# Antibody Fv design against a MoaD/ThiS family protein

The target was a MoaD/ThiS family protein from Solidesulfovibrio, a member of a family of small sulfur carriers with a ubiquitin-like fold. The site covered a face of its strands, the adjoining loops and the C-terminal tail.

Target sequence: MSRAVSVRLLAGLARQAASAPPDGRLDLADGETVASLAARCGVDPAAVGTVLVNGRAAGPEVRLAPGDDVVFVPPITGG

Starting Fv: VH: EVKLVESGGGLVKPGGSLKLSCAASGFTLEEYLVSWVRQTPEKRLEWVVSILFDDYKLYLDSVKGRFTVSRDNARNILYLQMTSLRSEDTAMYFCARFRQDTEDGYFIIDVWGAGTSVTVSS VL: DVLMTQTPLSLPVSLGDQASISCRSSQTLLNSDGNLLVDWFLQKPGQSPKLLIYKGSNRESGVPDRFSGSGSGTDFTLKISRVEAEDLGVYYCFQGGQVPYTFGGGTKLEIK

Predicted complex (target, then binder):
């Protein structure tokens, strides 16, 4: 039974994340949110500009479901 | 000056292929969410595809498997490879840049190119 | 998918009039952080669209203060307090908070 999400850490976030899975998949913890997933990957909240869940902008409290595609995007300084 | 210039449009038959280009100046394409948005002859606007860092791509469902977005970072050019073209793909194709809002991270279209015309007709 | 419905389709006005353009979404566009994920564009004849209002009510740099945006979860309004000739064209609402990103059908502002 797959209870995993896809996690993608764009640009420099992959180098900063202490616990990012190398295959980009992470088993979903009970009650997992964007915030708790970020913490498990070792992602500093201040280093994130945008989070996309299945292409939808998502705040830290959004709950994740099996099969979700989660993308962490750093701040873009040109904007 | 931030600028986007599209090219490569033309007349093609249904089932045909066409590759559009968007040359960007004044900013680095790789650093932005950059998109193709099309305008039909009826003047409806329709988002088609976006690309961001590390080849992260989002597609309108009706073009998945037929259209491929890509980027040449060295030349600062965005591409749209279109295949299996249909009459409903007839449109003016714009290249568009999304900025990321510094306060909350939302993507906002802030720059449009002039567009390149694609006509799919027998 | 989020359907964006604009009314009216055509809005004839006299210069100096107030104009009001409505946009409705099939789902709430109020995000959990209180931001309204609706943007407004103007496409003048023969030109590309240009950003006027972002996140419901924020004027883009260089946009005159006669333009204002407002709204609630599913109902959004763009107002022009005193229409000028350079305001003519087609106005589009847009949501960029959920893929596929979608535009309203447009409202043509034209002189009587």
């Amino acid at each position: 039974m797959s209870r995993a999400v896809s996690v993608r850490l764009l640009a420099g976030l992959a180098r900063q994340a202490a616990s990012a899975p190398p295959d980009g998949r992470l088993d979903l913890a009970d009650g997992e949110t964007v915030a708790s997933l970020a913490a498990r990957c070792g992602v500093d909240p201040a280093a994130v500009g945008t989070v996309l869940v299945n292409g939808r902008a998502a705040g830290p409290e959004v709950r994740l479901a099996p099969g979700d595609d989660v993308v962490f995007v750093p701040p873009i300084t040109g904007g | 000056e931030v600028k986007l210039v599209e090219s490569g449009g033309g007349l093609v038959k249904p089932g045909g292929s066409l590759k559009l280009s968007c040359a960007a100046s004044g900013f680095t394409l790789e650093e932005y969410l950059v998109s193709w948005v099309r305008q039909t002859p009826e003047k409806r606007l329709e988002w088609v595809v976006s690309i961001l860092f590390d080849d992260y791509k989002l597609y309108l469902d009706s073009v998945k498997g037929r259209f491929t977005v890509s980027r040449d970072n060295a030349r600062n050019i965005l591409y749209l490879q279109m295949t299996s073209l249909r009459s409903e793909d007839t449109a003016m194709y714009f290249c568009a840049r999304f900025r990321q809002d510094t306060e909350d991270g939302y993507f906002i279209i802030d720059v449009w190119g002039a567009g390149t015309s694609v006509t799919v007709s027998s | 998918d989020v359907l964006m419905t604009q009314t009216p389709l055509s809005l004839p006005v006299s210069l100096g009039d107030q104009a009001s353009i409505s946009c409705r979404s099939s789902q709430t566009l109020l995000n959990s952080d209180g931001n309204l994920l609706v943007d407004w564009f103007l496409q003048k004849p023969g030109q590309s669209p240009k950003l006027l209002i972002y996140k419901g009510s924020n004027r883009e740099s260089g946009v005159p203060d006669r333009f204002s945006g407002s709204g609630s979860g599913t109902d959004f309004t763009l107002k022009i307090s005193r229409v000028e000739a350079e305001d003519l064209g087609v106005y589009y609402c847009f949501q960029g908070g959920q893929v596929p990103y979608t535009f309203g059908g447009g409202t043509k502002l034209e002189i009587k």

Numbering runs sequentially along each chain and follows no antibody scheme. Binder residues are marked VH or VL, and unmarked residues belong to the target.

At the start, CDR-H2 covered a hydrophobic patch around target L10, V71 and V73, with R8 at its edge. CDR-H3 reached T50 and shared the tail around I76 with CDR-H1, while VL met the G55–A57 loop and E61.

All structures and effects here were computed by prediction, and none was measured in an assay. Each mutant was built on and compared with the reference, meaning the best design up to that point.

## The strand face and its rim

VH G105R + VL S32Y changed two hydrogen-bonding positions: the glycine backbone had bonded to target T50, and the serine to E61. The predicted effect was negative. The mutant could not be placed reliably on the target, so its contacts were unknown. Large side chains may have crowded sites that held small ones, though neither mutation was tested alone.

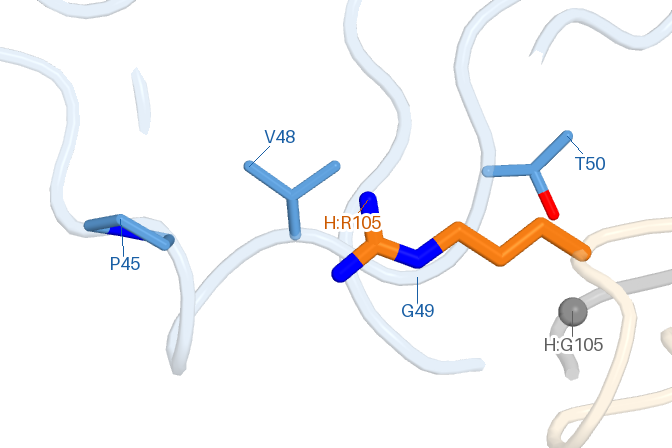
VH G105R beside target P45, V48, G49 and T50, with the old residue in gray, the new one in orange and target residues in blue. Each close-up shows one of several predicted models, with close polar atoms joined by dashes; only those that persist from model to model count as bonds in the text.

VH L52M + VH Y56H altered the cover over the hydrophobic patch. The leucine had rested on target L10 and V73, and the tyrosine on target R8, L10, L52 and V71. This pair was predicted to be severely damaging, and no dependable binding geometry emerged. A smaller, more polar ring and a more flexible aliphatic chain plausibly covered the patch less well.

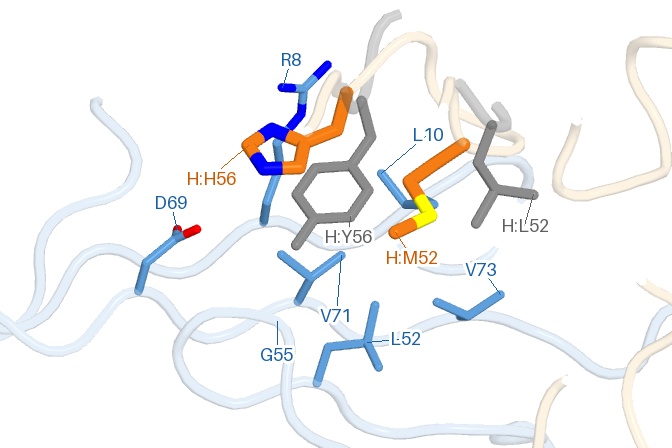
VH L52M + VH Y56H, overlaid on the reference pose, near target R8, L10, L52, V71 and V73.

VL G56A added a methyl group at a CDR-L2 position with no persistent target contact. It was predicted to be tolerated, with essentially no change, and was not carried forward. The alanine also stayed clear of the target, which probably explained the indifference.

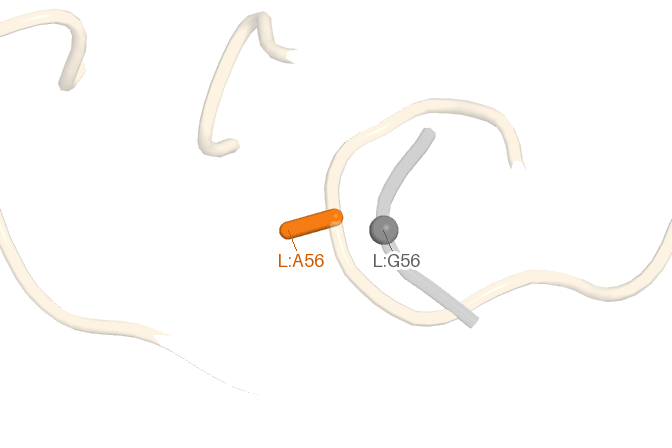
VL G56A, with no target residue near enough to be drawn.

In VH F107T + VL Q98Y, the CDR-H3 phenylalanine had lain against target T50, while the CDR-L3 glutamine had both packed against and hydrogen-bonded to R56. The combination had a negative predicted effect and left the docking uncertain. Either the loss of the aromatic surface or the replacement of the amide could have been responsible.

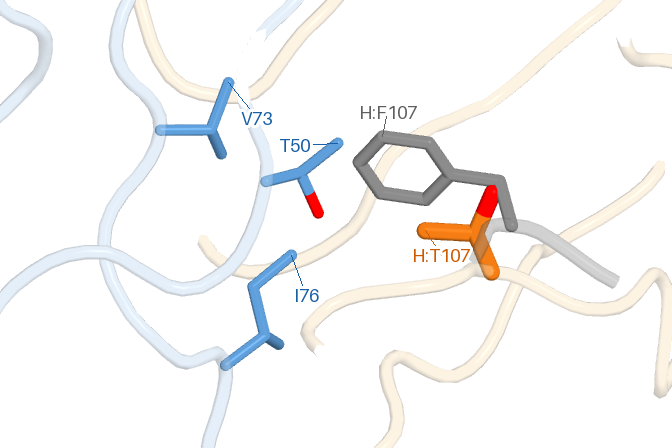
VH F107T, superimposed on the reference pose, with target T50, V73 and I76.

VH Y56H + VH Y106Q replaced two tyrosines, the first on the L10 patch and the second against target A57. The predicted effect was strongly negative, with no trustworthy complex to inspect. Both mutants containing VH Y56H had now fared very poorly, which cast suspicion on the histidine without isolating it.

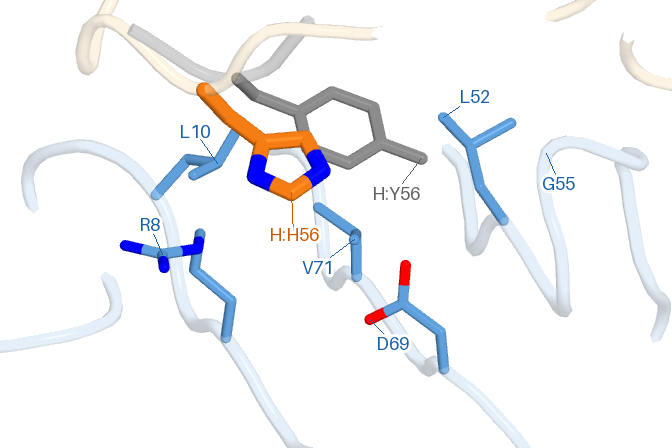
VH Y56H among target R8, L10, L52, G55, D69 and V71.

VH D55E + VL N31D involved peripheral residues: the aspartate had only grazed target R8, and the asparagine had brushed A57. The pair was predicted to be damaging. Its placement was unresolved, and such faint original contacts did little to explain the loss.

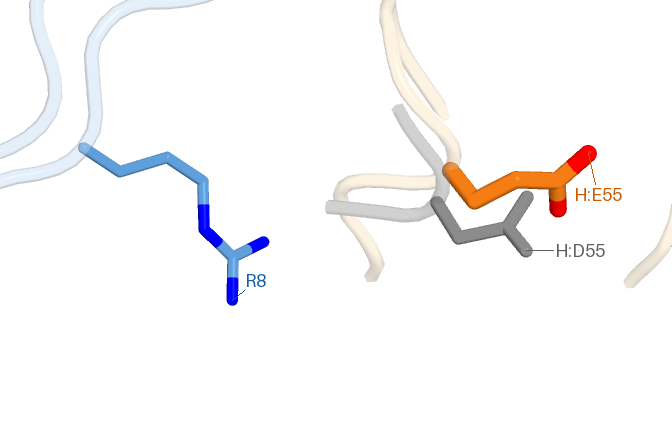
VH D55E next to target R8.

VH D55L changed the same aspartate at the edge of R8, this time alone and to a hydrophobic residue. A large negative effect was predicted, again without a reliable pose. The aspartate may have supplied a favorable charge near R8 or helped shape CDR-H2. A shaping role would also fit the glutamate mutant, which kept the charge, although that mutant carried a second change.

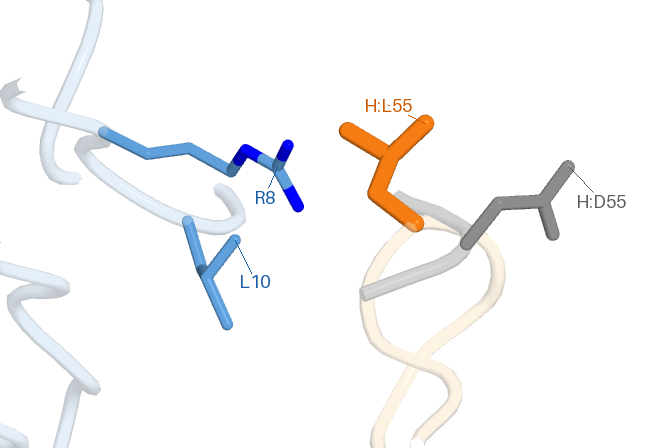
VH D55L with target R8 and L10.

## The R56 loop and the surrounding contacts

VL G97L put a side chain on a CDR-L3 glycine whose contact had been a backbone-to-backbone hydrogen bond with target A57. The predicted effect was strongly positive, and this mutant became the reference. The leucine kept that bond and packed against R56 and A57, while VL V99 gained a main-chain hydrogen bond with G55. The leucine probably buried the methyl of A57 and the aliphatic stem of R56, steadying the pairing between the two backbones.

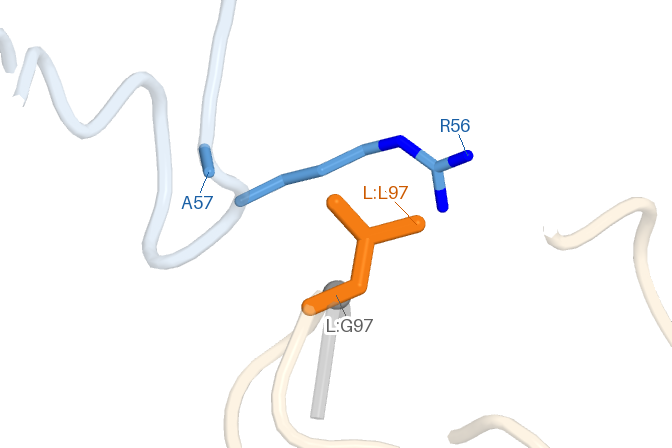
VL G97L alongside target R56 and A57.

VH E31D + VL L30V shortened a CDR-H1 glutamate that had skimmed target I76 and T77, and a CDR-L1 leucine without regular target contact. The changes were predicted to be tolerated but brought no clear gain, so the reference stayed. Both new residues behaved like the old ones. VH T102 picked up packing against P75, apparently with little net benefit.

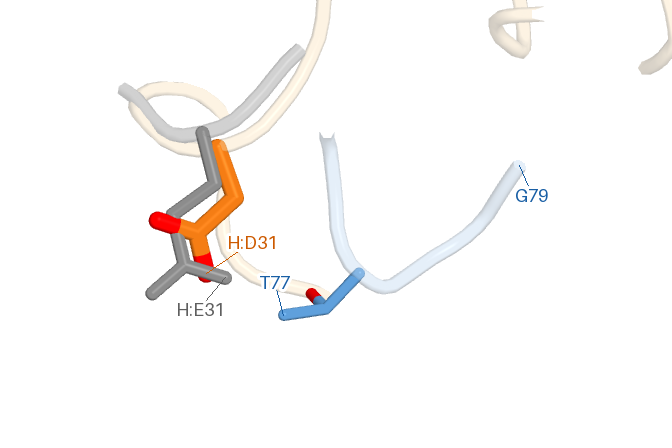
VH E31D near target T77 and G79.

VH Y56L + VH F107N removed two aromatic rings. In the reference, the tyrosine lay across target R8, L10 and V71, and the phenylalanine touched T50 and I76. The mutant was predicted to be highly damaging and gave no credible bound arrangement. Broad, flat side chains may have been needed at one or both positions.

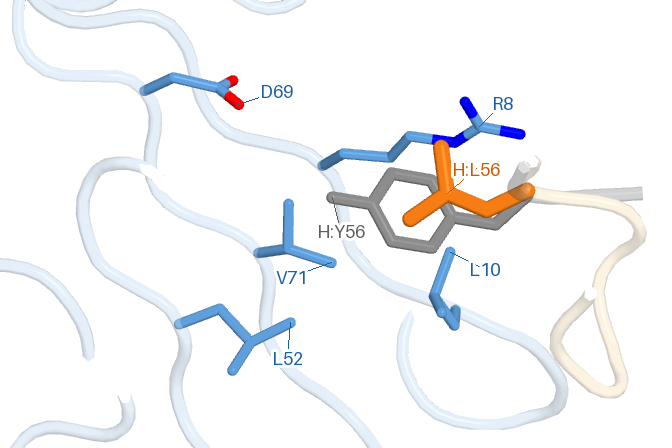
VH Y56L, laid onto the reference pose, with target R8, L10, L52, D69 and V71.

VH F107M + VL S32K exchanged the phenylalanine spanning target T50 and I76, along with the serine that hydrogen-bonded to E61. Here the predicted effect was sharply negative. The methionine still reached I76 but lost T50, and the lysine leaned on E61 without the hydrogen bond. Placing a positive charge beside the glutamate seemingly did not make up for the lost interactions, whose separate costs were unknown.

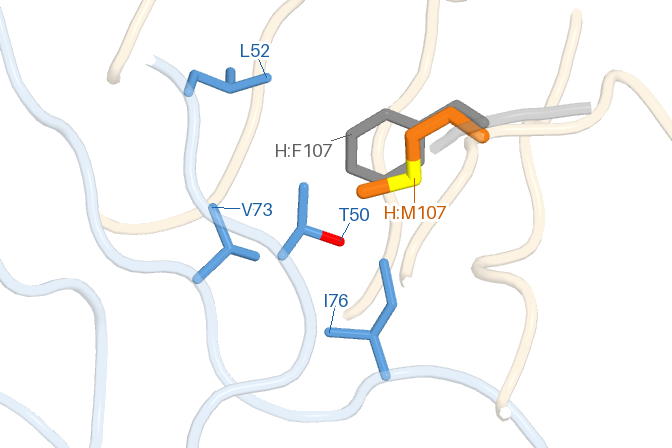
VH F107M facing target T50, L52, V73 and I76.

VH Y56R + VL L97Y replaced the tyrosine over target R8, L10 and V71 and the leucine against R56 and A57. Together they were predicted to be very damaging, and the mutant's position on the target remained in doubt. An arginine could have been repelled by R8 and poorly suited to the nonpolar patch, while a tyrosine may have been too bulky at VL 97.

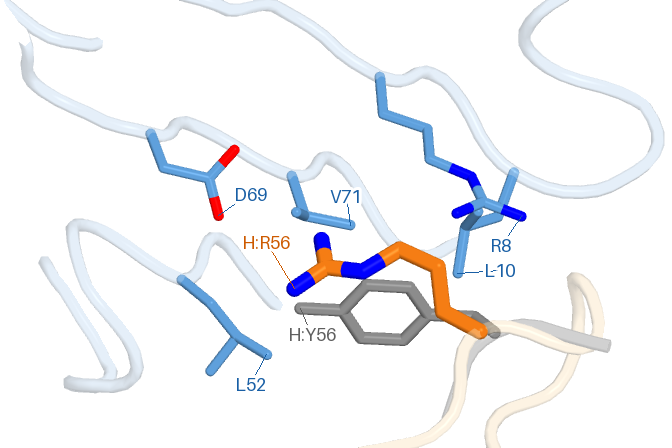
VH Y56R, overlaid on the reference pose, near target R8, L10, D69 and V71.

## The C-terminal tail and the flanking patches

VH E31D + VH R99I combined the shortening of the glutamate near target I76 and T77 with replacement of a CDR-H3 arginine that had no lasting target contact. This was predicted to be advantageous, and both mutations entered the reference. The aspartate only grazed I76 and the isoleucine made no stable contact, so the contacts did not explain the gain. Since VH E31D had appeared in a neutral pair, VH R99I was the likelier contributor, perhaps through loop conformation, but it was never tested alone.

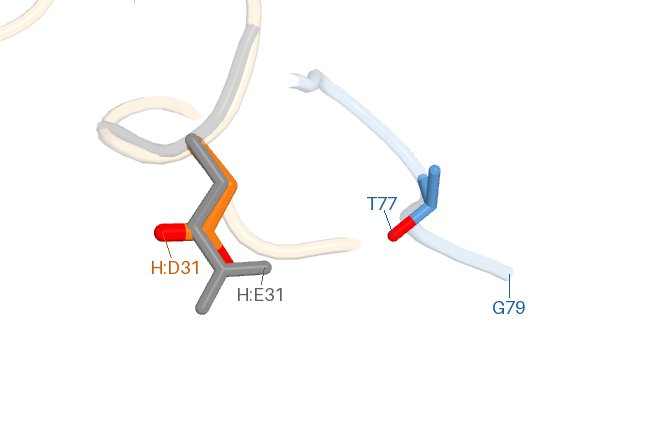
VH E31D shown with target T77 and G79.

VH L33V + VL L30V trimmed two leucines, the first in marginal contact with target I76 and the second without consistent target contact. The predicted effect was positive, and the pair was carried forward. VH V33 now packed against I76, VL V30 remained off the target, and the VH D54 backbone lost its hydrogen bond to R8. A better fit of the compact, branched valine against the tail was a plausible cause, although an indirect contribution from VL could not be excluded.

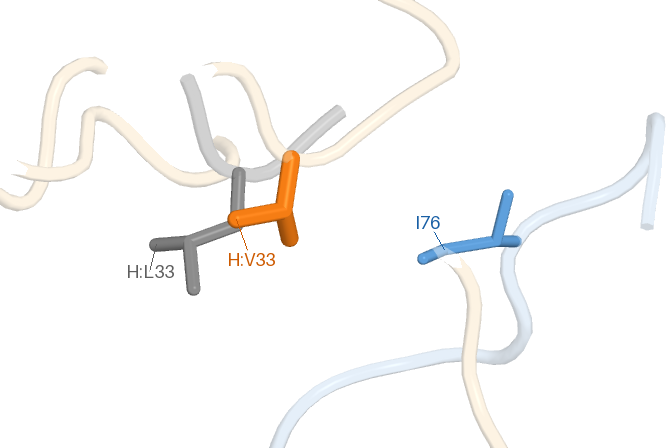
VH L33V beside target I76.

VH Y56W + VH I99L enlarged the ring over target R8, L10 and V71 and moved the branch point of the isoleucine, which by now lightly touched I76. The prediction was that this was damaging. Tryptophan reached the same residues as tyrosine and leucine still brushed I76, but VH V33 no longer packed against I76. Either mutation might have shifted the fit around the tail, even with its own contact partners preserved.

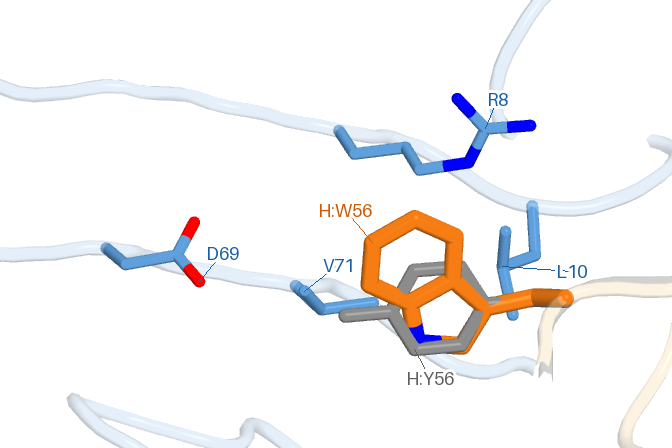
VH Y56W with target R8, L10, D69 and V71.

VH D31E + VL L97Q restored glutamate where aspartate had skimmed target I76 and T77, and put a polar residue in place of the leucine on R56 and A57. The predicted effect was negative, so the reference was retained. The glutamate made only faint tail contacts, now including G79. The glutamine kept the backbone bond to A57, and both packed against and hydrogen-bonded to R56. However, packing against A57 disappeared, as did a bond from the VL T28 backbone to R56. This suggested that nonpolar coverage was worth more here than a new side-chain hydrogen bond, though the VH change may have shared the blame.

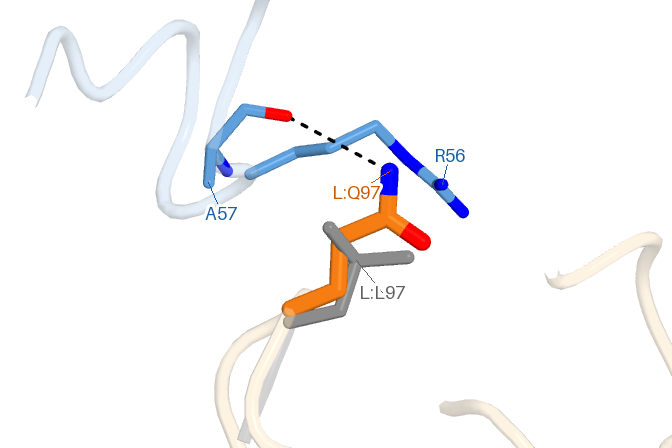
VL L97Q next to target R56 and A57.

## The whole interface

The best design carried VH E31D + VH L33V + VH R99I + VL L30V + VL G97L. Its interface was modelled with confidence, and the predicted effect relative to the start was strongly positive.

Final Fv: VH: EVKLVESGGGLVKPGGSLKLSCAASGFTLEDYVVSWVRQTPEKRLEWVVSILFDDYKLYLDSVKGRFTVSRDNARNILYLQMTSLRSEDTAMYFCARFIQDTEDGYFIIDVWGAGTSVTVSS VL: DVLMTQTPLSLPVSLGDQASISCRSSQTLVNSDGNLLVDWFLQKPGQSPKLLIYKGSNRESGVPDRFSGSGSGTDFTLKISRVEAEDLGVYYCFQGLQVPYTFGGGTKLEIK

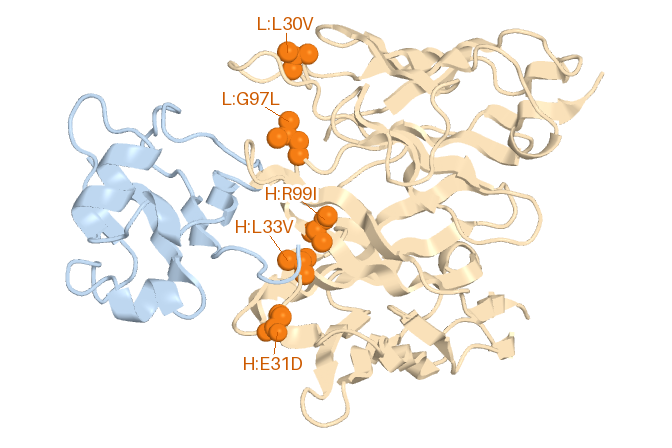
The whole final complex, with the target in pale blue, the binder in pale orange and side chains that differ from the start as orange spheres.

At the target's G55–A57 loop, the predictions favored backbone pairing through VL 97 and VL 99, supported by an aliphatic side chain at VL 97. Leucine there was the only gain traced to a single mutation, and mutants carrying glutamine or tyrosine did worse. VL Q27, VL T28 and VL Q98 completed the contacts around R56.

On the strand face, they favored hydrophobic cover from VH L52, VH F53 and VH Y56 over the L10 patch, and VH F107 against T50. Every mutant that replaced VH Y56 or VH F107 lost ground, although each carried a second mutation. Along the tail, the favored design surrounded I76 with VH Y32, VH V33, VH F53 and VH Q100, with isoleucine nearby at VH 99. Hydrogen bonds ran from VH Y32 and VH Q100 to the tail backbone, and from VH Q100 and the VH G105 backbone to T50.

The predictions argued against replacing the aspartate at VH 55, especially with leucine, despite its slight contact. More tentatively, they disfavored large side chains at VH 105 and VL 32, and any exchange of the interface's aromatic or aliphatic packing residues for polar or charged ones.